Target, an animal profilin: MSWQTYVDTNLVGTGNVSKAAIIATGNGALWAKSGDFNLSEEEAGNIAKNISNPSSFQAAGAKVEKEKYIFLRAKEDDGPVVYMKKGESGMCIVKCTQCILVGLYNPPIQPGNCNNVVEKLGEYLRNSGY

Starting nanobody (VHH): QVQLVETGGGLVQAGGSLRLSCAASGRGANRLVMAWFRQAPGTEREFVALIDAMRATEYADSVKGRFVISRDNDKNMAYLQMNSLKSEDTAIYYCGASRRVIIGNPDDPSKYDYWGQGTQVTVSS

The predicted pose of the binder on its target:
């Protein structure tokens, strides 16, 4: 199994995630991404730096593809999970043990469907030591 | 303790189809990575296909497009649908399983913690 397979099959391939990436905890090094996802090293690094303290997203949000996303809420007991919004679009960020999942949604994808997909894969990888 | 039992092997004409089943039992069986390997006489055990608990799949190049792996997590079953069978597919087919997610080298048998006893598939010309 490759990390690209999880991005392509279990994230984007579900039809409930528009773009996705898997990045390393700590420095945000890219493990895999959907081909059209322009996530920069700086953006990935900032997500990786801040995800362990989700409240840090409240003041500054997060940039992905040079667009600012605004903090909605976090589930701090689940690893954590952070939900963010940009108009009718948004993203779900799930921290696992060794990696972080980032999934974007755009209309007509429902936010809850994207969140469920990203969180389900995140739980699986975390329970497997990743 | 996990136990794996394969069924569905038999004799089939070239171009025909068979469906193999692997029943997994034991603690944590619903979270296993499940795979099929095969072994012909005088050869090493060869990777065929893999499916994890999230239904991500991987196939050996030799079977891609002809074989389909699937699973039923409620019944802890993995299935291998084998279509367009060739004489080269003749082998003992083994179900293997791992408690760990397999990143890279799914063809390495040492990554699998549990094995069934195998089921014979014979493809006649």
């Amino acid at each position: 199994m490759s990390w690209q397979t999880y991005v392509d099959t279990n994230l984007v391939g579900t039809g409930n995630v528009s773009k996705a990436a898997i990045i390393a905890t700590g420095n945000g090094a890219l493990w895999a991404k959907s081909g059209d996802f322009n996530l920069s090293e700086e953006e990935a690094g900032n997500i990786a730096k801040n995800i362990s303290n989700p409240s840090s997203f409240q003041a500054a949000g997060a940039k992905v593809e040079k667009e600012k996303y605004i903090f909605l809420r976090a589930k701090e007991d689940d690893g954590p999970v952070v939900y963010m919004k940009k108009g009718e679009s948004g993203m779900c960020i799930v921290k696992c043990t060794q990696c972080i999942l980032v999934g974007l949604y755009n209309p007509p994808i429902q936010p809850g469907n994207c969140n469920n997909v990203v969180e389900k894969l995140g739980e699986y990888l975390r329970n497997s030591g990743y | 303790q996990v136990q794996l039992v394969e069924t569905g092997g038999g004799l089939v004409q070239a171009g025909g189809s068979l469906r193999l089943s692997c029943a997994a039992s034991g603690r944590g069986a619903n979270r296993l990575v499940m795979a099929w390997f095969r072994q012909a006489p005088g050869t090493e055990r060869e990777f065929v296909a893999l499916i994890d608990a999230m239904r991500a799949t991987e196939y050996a190049d030799s079977v891609k497009g002809r074989f389909v792996i699937s699973r039923d997590n409620d019944k802890n079953m993995a299935y291998l649908q084998m279509n367009s069978l060739k004489s080269e597919d003749t082998a003992i087919y083994y179900c293997g399983a791992s408690r760990r997610v397999i990143i890279g080298n799914p063809d390495d048998p040492s990554k699998y913690d549990y094995w069934g006893q195998g089921t014979q598939v014979t493809v006649s010309s």

The site comprised profilin's N-terminus (Met1, Ser2), its first helix (Trp3 to Asn10) and its C-terminal helix and tail (Lys120 to Tyr130). The nanobody approached it with CDR2 and CDR3. Numbering is sequential along each chain, not Kabat or IMGT. All structures were computer models, and all binding effects were predicted from them, not measured.

## Mutant 1: positions 53, 103 and 104

With tryptophan in place of Ala53, methionine in place of Ile103 and serine in place of Gly104, the nanobody ranked far lower than the start. Trp53 still met target Tyr124, but Met103 gave up isoleucine's contacts with target Trp3 and Tyr130. Binder residues 102 and 104 both lost their backbone hydrogen bonds to target Met1, while Met103 gained one, suggesting that CDR3 had shifted.

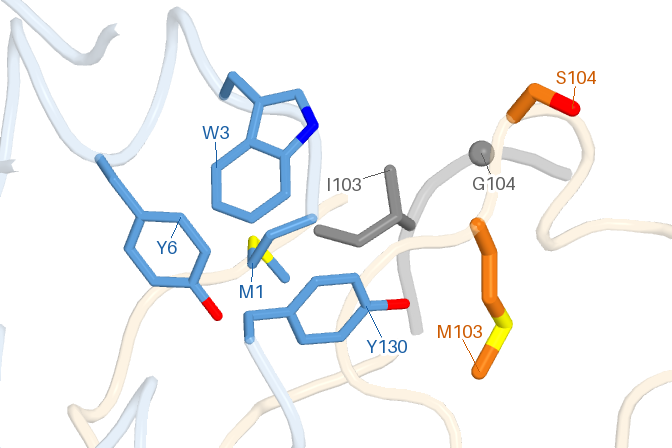
Methionine at 103 and serine at 104 near target Met1, Trp3 and Tyr130, with old side chains gray, new ones orange and target residues blue. Dashes in these pictures mark polar contacts in a single prediction; a bond that most other predictions lack is treated as absent in the text.

## Mutant 2: positions 52 and 101

Methionine in place of Asp52 and tyrosine in place of Val101 gave a much poorer predicted binder, with no reliable pose. Both original residues had touched target Tyr6 and Tyr124, and Asp52 had hydrogen-bonded to Tyr6. Methionine could not plausibly keep that bond, and either larger side chain may have crowded the rings.

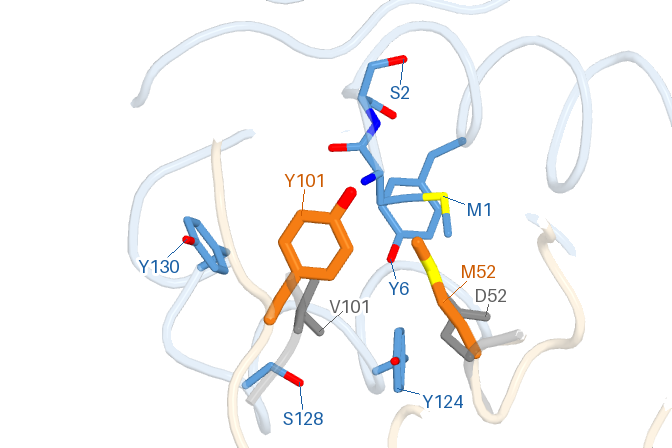
Methionine at 52 and tyrosine at 101, laid onto the earlier pose near target Tyr6 and Tyr124.

## Mutant 3: positions 56 and 102

The modelled interface deteriorated sharply with aspartate in place of Ala56 and phenylalanine in place of Ile102. Ala56 had nestled against target Met1 and Tyr6, perhaps too tight a spot for anything larger, and Ile102 had bonded to Met1 through its backbone. The mutant could not be docked convincingly, and the two effects were inseparable.

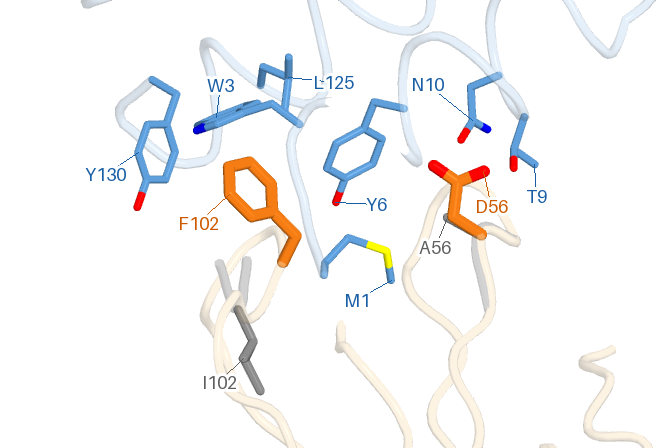
Aspartate at 56 and phenylalanine at 102, superimposed on the earlier pose near target Met1, Trp3 and Tyr6.

## Mutant 4: positions 33 and 50

Isoleucine in place of Val33 (CDR1) and tyrosine in place of Leu50 (CDR2) ranked far lower. Residue 33 still only grazed target Tyr124, and Tyr50 made fuller contact with target Met1 than leucine had. These contacts did not explain the drop.

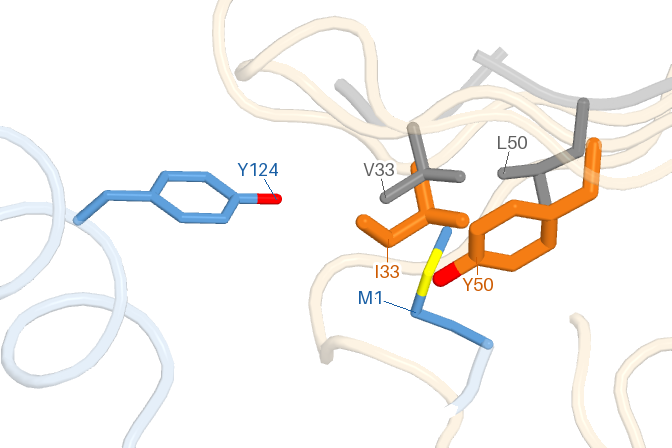
Tyrosine at 50 and isoleucine at 33, with target Met1 and Tyr124.

## Mutant 5: position 52

With tyrosine in place of Asp52 alone, the nanobody was expected to be a much weaker binder. Its placement became uncertain. The position probably needed a short hydrogen-bond acceptor for target Tyr6, with little room for a ring beside Tyr6 and Tyr124.

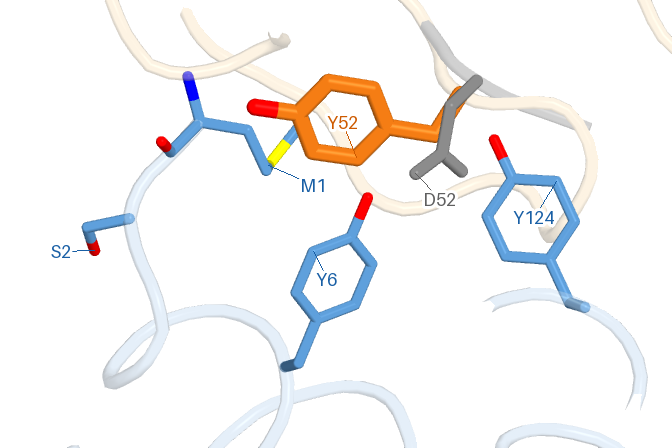
Tyrosine at 52, laid onto the earlier pose beside target Tyr6 and Tyr124.

## Mutant 6: position 101

Isoleucine in place of Val101 gave a better predicted binder, which became the current lead. This CDR3 residue kept its contacts with target Tyr124 and Ser128 and traded Tyr6 for Tyr130. The extra carbon probably filled the aromatic patch better while preserving valine's branched shape.

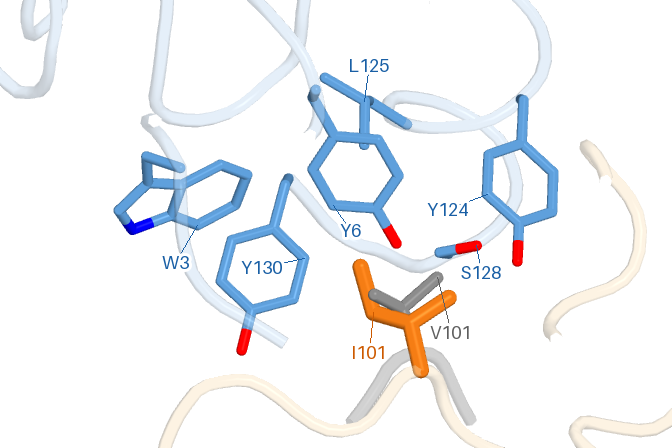
Isoleucine at 101 among target Tyr6, Tyr124, Ser128 and Tyr130.

## Mutant 7: positions 101, 103 and 112

Proline in place of both Ile101 and Ile103, with aspartate in place of Tyr112, ranked far below the current lead. No dependable pose emerged. Binder Tyr112 had made no steady contact, but the isoleucines had covered target Trp3, Tyr124 and Tyr130. Prolines may have shrunk that coverage and distorted the loop.

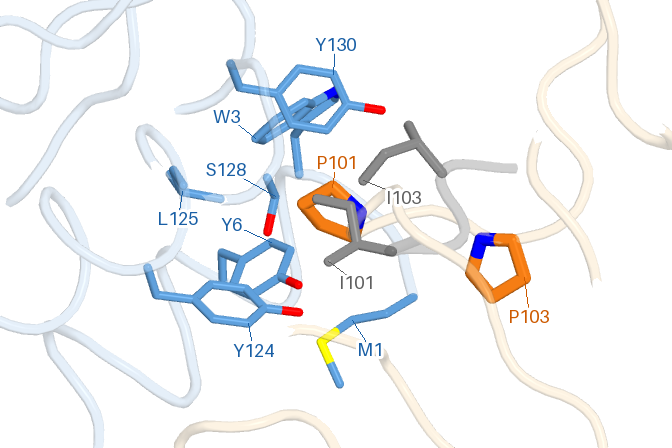
Prolines at 101 and 103 near target Trp3, Tyr124 and Tyr130.

## Mutant 8: positions 50, 52 and 102

Phenylalanine in place of Leu50, tryptophan in place of Asp52 and leucine in place of Ile102 made a far poorer predicted binder. The model could not settle on a pose. Leu50 and Ile102 had both engaged target Met1. Losing the Asp52 bond to target Tyr6 might have been enough, given mutant 5.

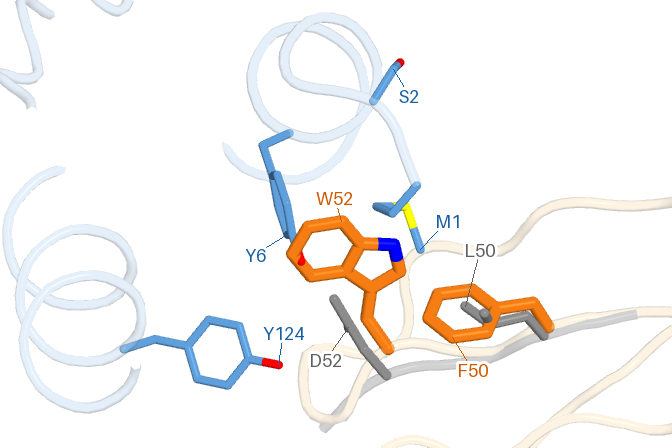
Tryptophan at 52 and phenylalanine at 50, superimposed on the earlier pose near target Met1, Tyr6 and Tyr124.

## Mutant 9: positions 53, 58 and 104

The modelled interface deteriorated with isoleucine in place of Ala53, arginine in place of Glu58 and serine in place of Gly104. Ile53 stayed against target Tyr124, but Arg58 and Ser104 lost their predecessors' hydrogen bonds to target Met1. Binder residue 101 took over the backbone bond from 102. Both Ser104 mutants rearranged these bonds, hinting that the loop relied on glycine's flexibility.

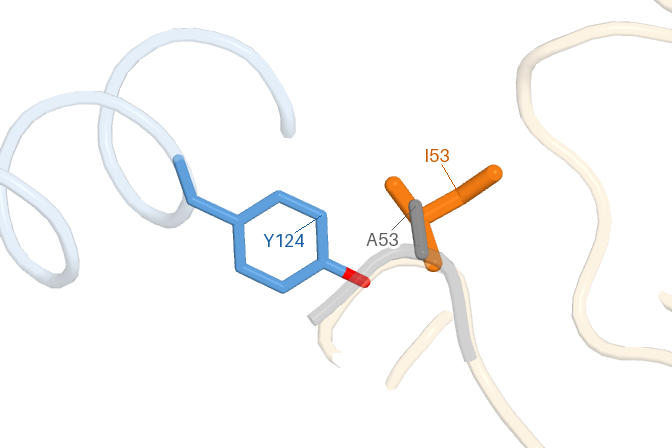
Isoleucine at 53 beside target Tyr124.

## Mutant 10: position 54

Aspartate in place of Met54 ranked far lower. The methionine had lain against target Lys120, Leu121 and Tyr124, with its backbone bonded to target Asn10. Aspartate gave no credible pose despite the nearby lysine, suggesting that a long nonpolar chain mattered more than a possible salt bridge.

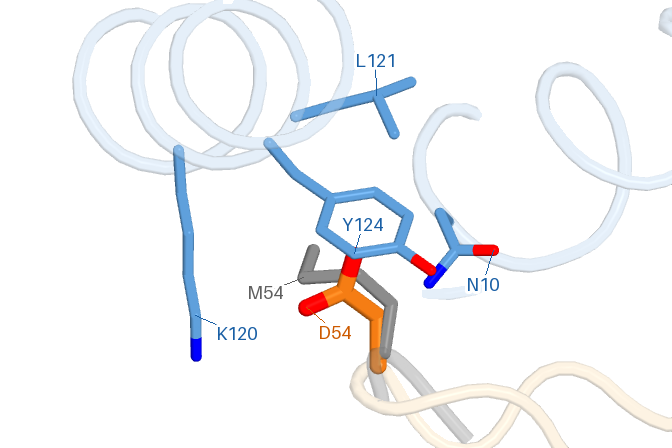
Aspartate at 54, laid onto the earlier pose among target Asn10, Lys120, Leu121 and Tyr124.

## Mutant 11: positions 102 and 103

A much weaker binder was expected from threonine in place of Ile102 and valine in place of Ile103. Thr102 only brushed target Met1, without the backbone bond. Val103 touched target Met1 and Trp3 but no longer Tyr130, perhaps because it was too short.

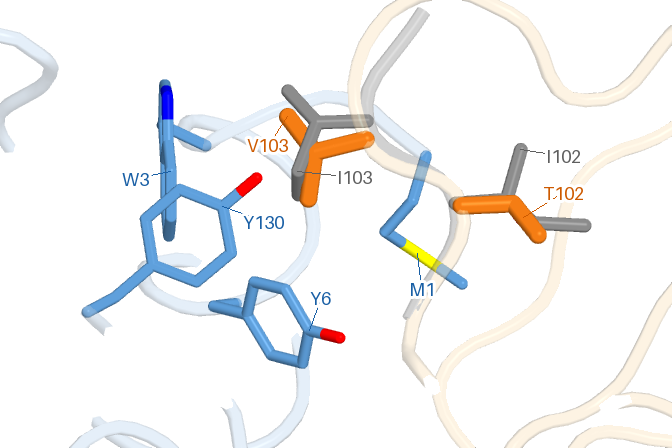
Threonine at 102 and valine at 103 near target Met1, Trp3 and Tyr130.

## Mutant 12: positions 33, 56 and 103

Leucine in place of Val33, isoleucine in place of Ala56 and valine in place of Ile103 ranked far lower. With no trustworthy pose, the cause stayed open. Ile56 may have crowded target Met1 and Tyr6, where alanine had fitted, and Val103 may again have missed target Tyr130.

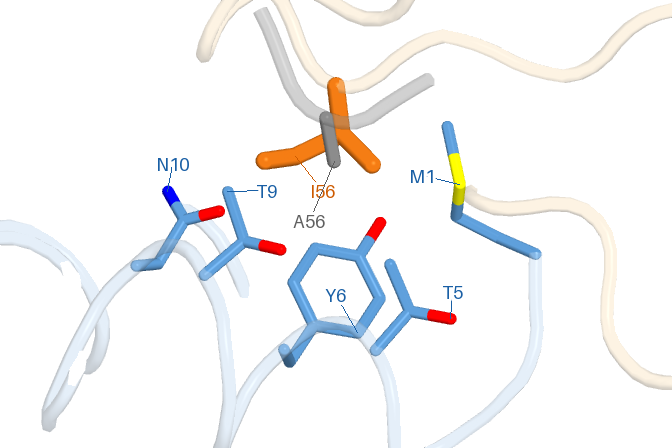
Isoleucine at 56 near target Met1, Tyr6 and Asn10.

## Mutant 13: positions 33, 54 and 102

With leucine in place of Val33, tryptophan in place of Met54 and aspartate in place of Ile102, the modelled interface deteriorated greatly. The pose was again unresolved. A rigid indole may not have fitted against target Leu121 and Tyr124 as flexible methionine had, though the other mutations could also have been responsible.

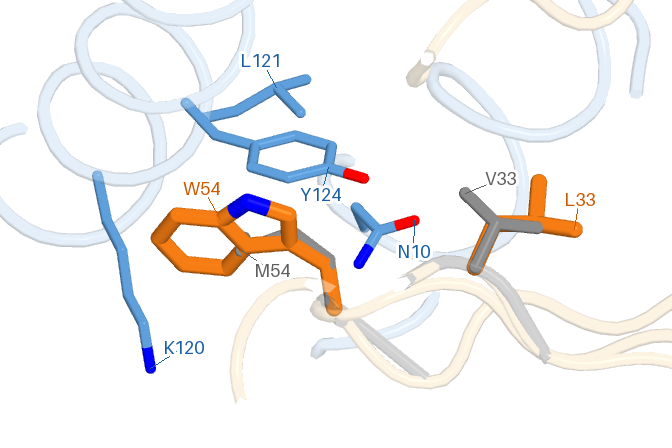
Tryptophan at 54 and leucine at 33, superimposed on the earlier pose near target Lys120, Leu121 and Tyr124.

## Mutant 14: position 58

Leucine in place of Glu58 gave a poorer predicted binder. Glutamate had hydrogen-bonded to the backbone of target Met1, which leucine merely skimmed. Like Arg58 earlier, it lacked a carboxylate, which apparently suited the target's N-terminus.

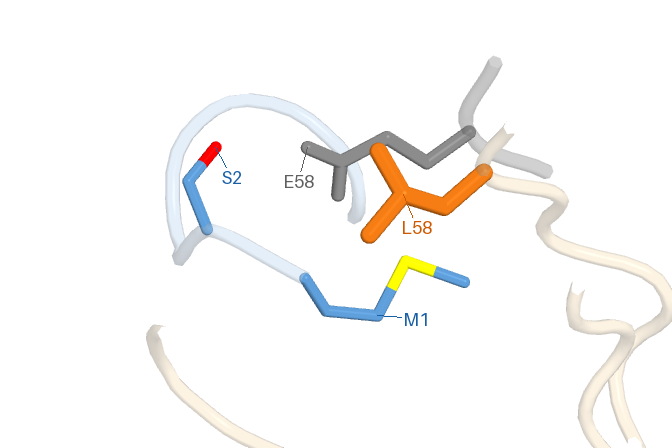
Leucine at 58 near target Met1 and Ser2.

## Mutant 15: positions 100 and 109

Lysine in place of Arg100 and glutamate in place of Pro109 ranked higher, and both were carried forward. Neither CDR3 position held a steady target contact before or after. Binder Ile101, however, gained contacts with target Trp3 and Tyr6, so the benefit may have come indirectly through loop shape.

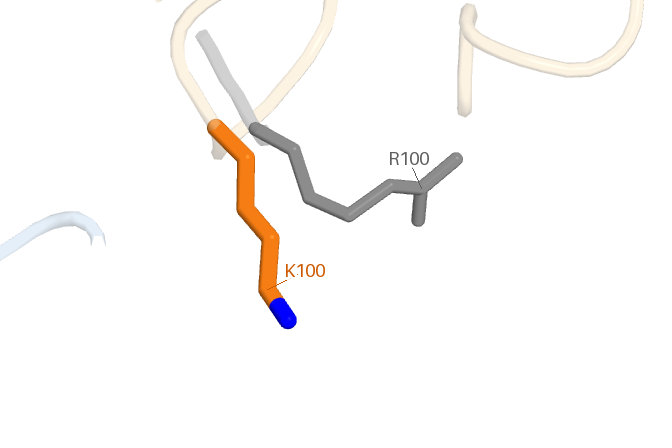
Lysine at 100, with no target residue close enough to be drawn.

## Mutant 16: positions 53, 57 and 113

The modelled interface improved with valine in place of Ala53, alanine in place of Thr57 and threonine in place of Asp113, and all three were kept. Val53 still rested on target Tyr124, residue 57 remained marginal and 113 stayed clear of the target. Binder Asp52 and Glu58 gained contact with target Met1, and Glu58 moved its hydrogen bond to the backbone of target Ser2, while Ile101 lost target Trp3. No single mutation could be credited.

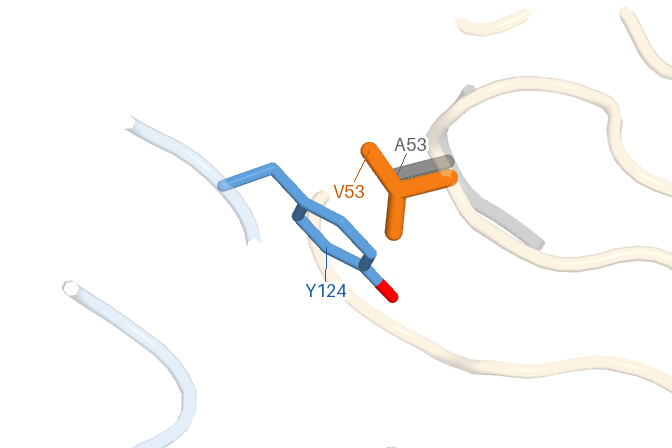
Valine at 53 beside target Tyr124.

## What the predictions favored

Mutant 16 was the best overall, ranking far above the start with a confidently modelled interface. It carried Val53, Ala57, Lys100, Ile101, Glu109 and Thr113.

Final sequence: QVQLVETGGGLVQAGGSLRLSCAASGRGANRLVMAWFRQAPGTEREFVALIDVMRAAEYADSVKGRFVISRDNDKNMAYLQMNSLKSEDTAIYYCGASRKIIIGNPDDESKYTYWGQGTQVTVSS

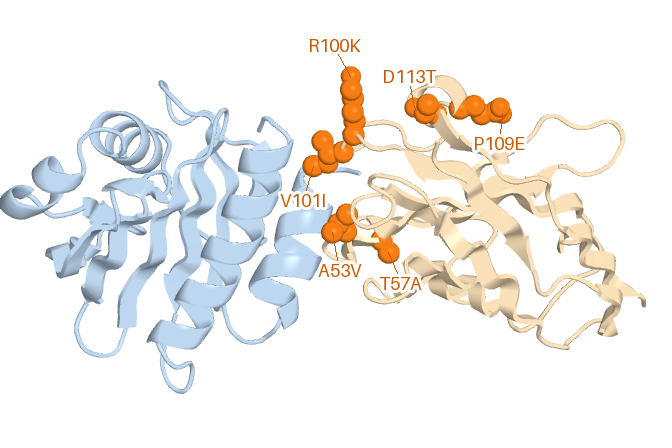
The final complex, with the target pale blue, the binder pale orange and side chains that differ from the start as orange spheres.

The predictions favored aliphatic side chains against profilin's aromatic patch. Binder Ile101 and Ile103 together covered target Trp3, Tyr6, Tyr124 and Tyr130, and binder Met54 lay along target Lys120, Leu121 and Tyr124. Small residues, Val53 and Ala56, sat alongside.

The favored polar anchors were binder Asp52, bonded to target Tyr6, and binder Glu58, which ended up bonded to target Ser2 and Thr5. The backbones of binder Ile102 and Gly104 held target Met1.

The clearest things to avoid, each tested alone, were an aromatic ring at 52, an acid at 54 and loss of the carboxylate at 58. Mutants that enlarged Ala56 or replaced Ile102, Ile103 or Gly104 also ranked lower, though always with other mutations present.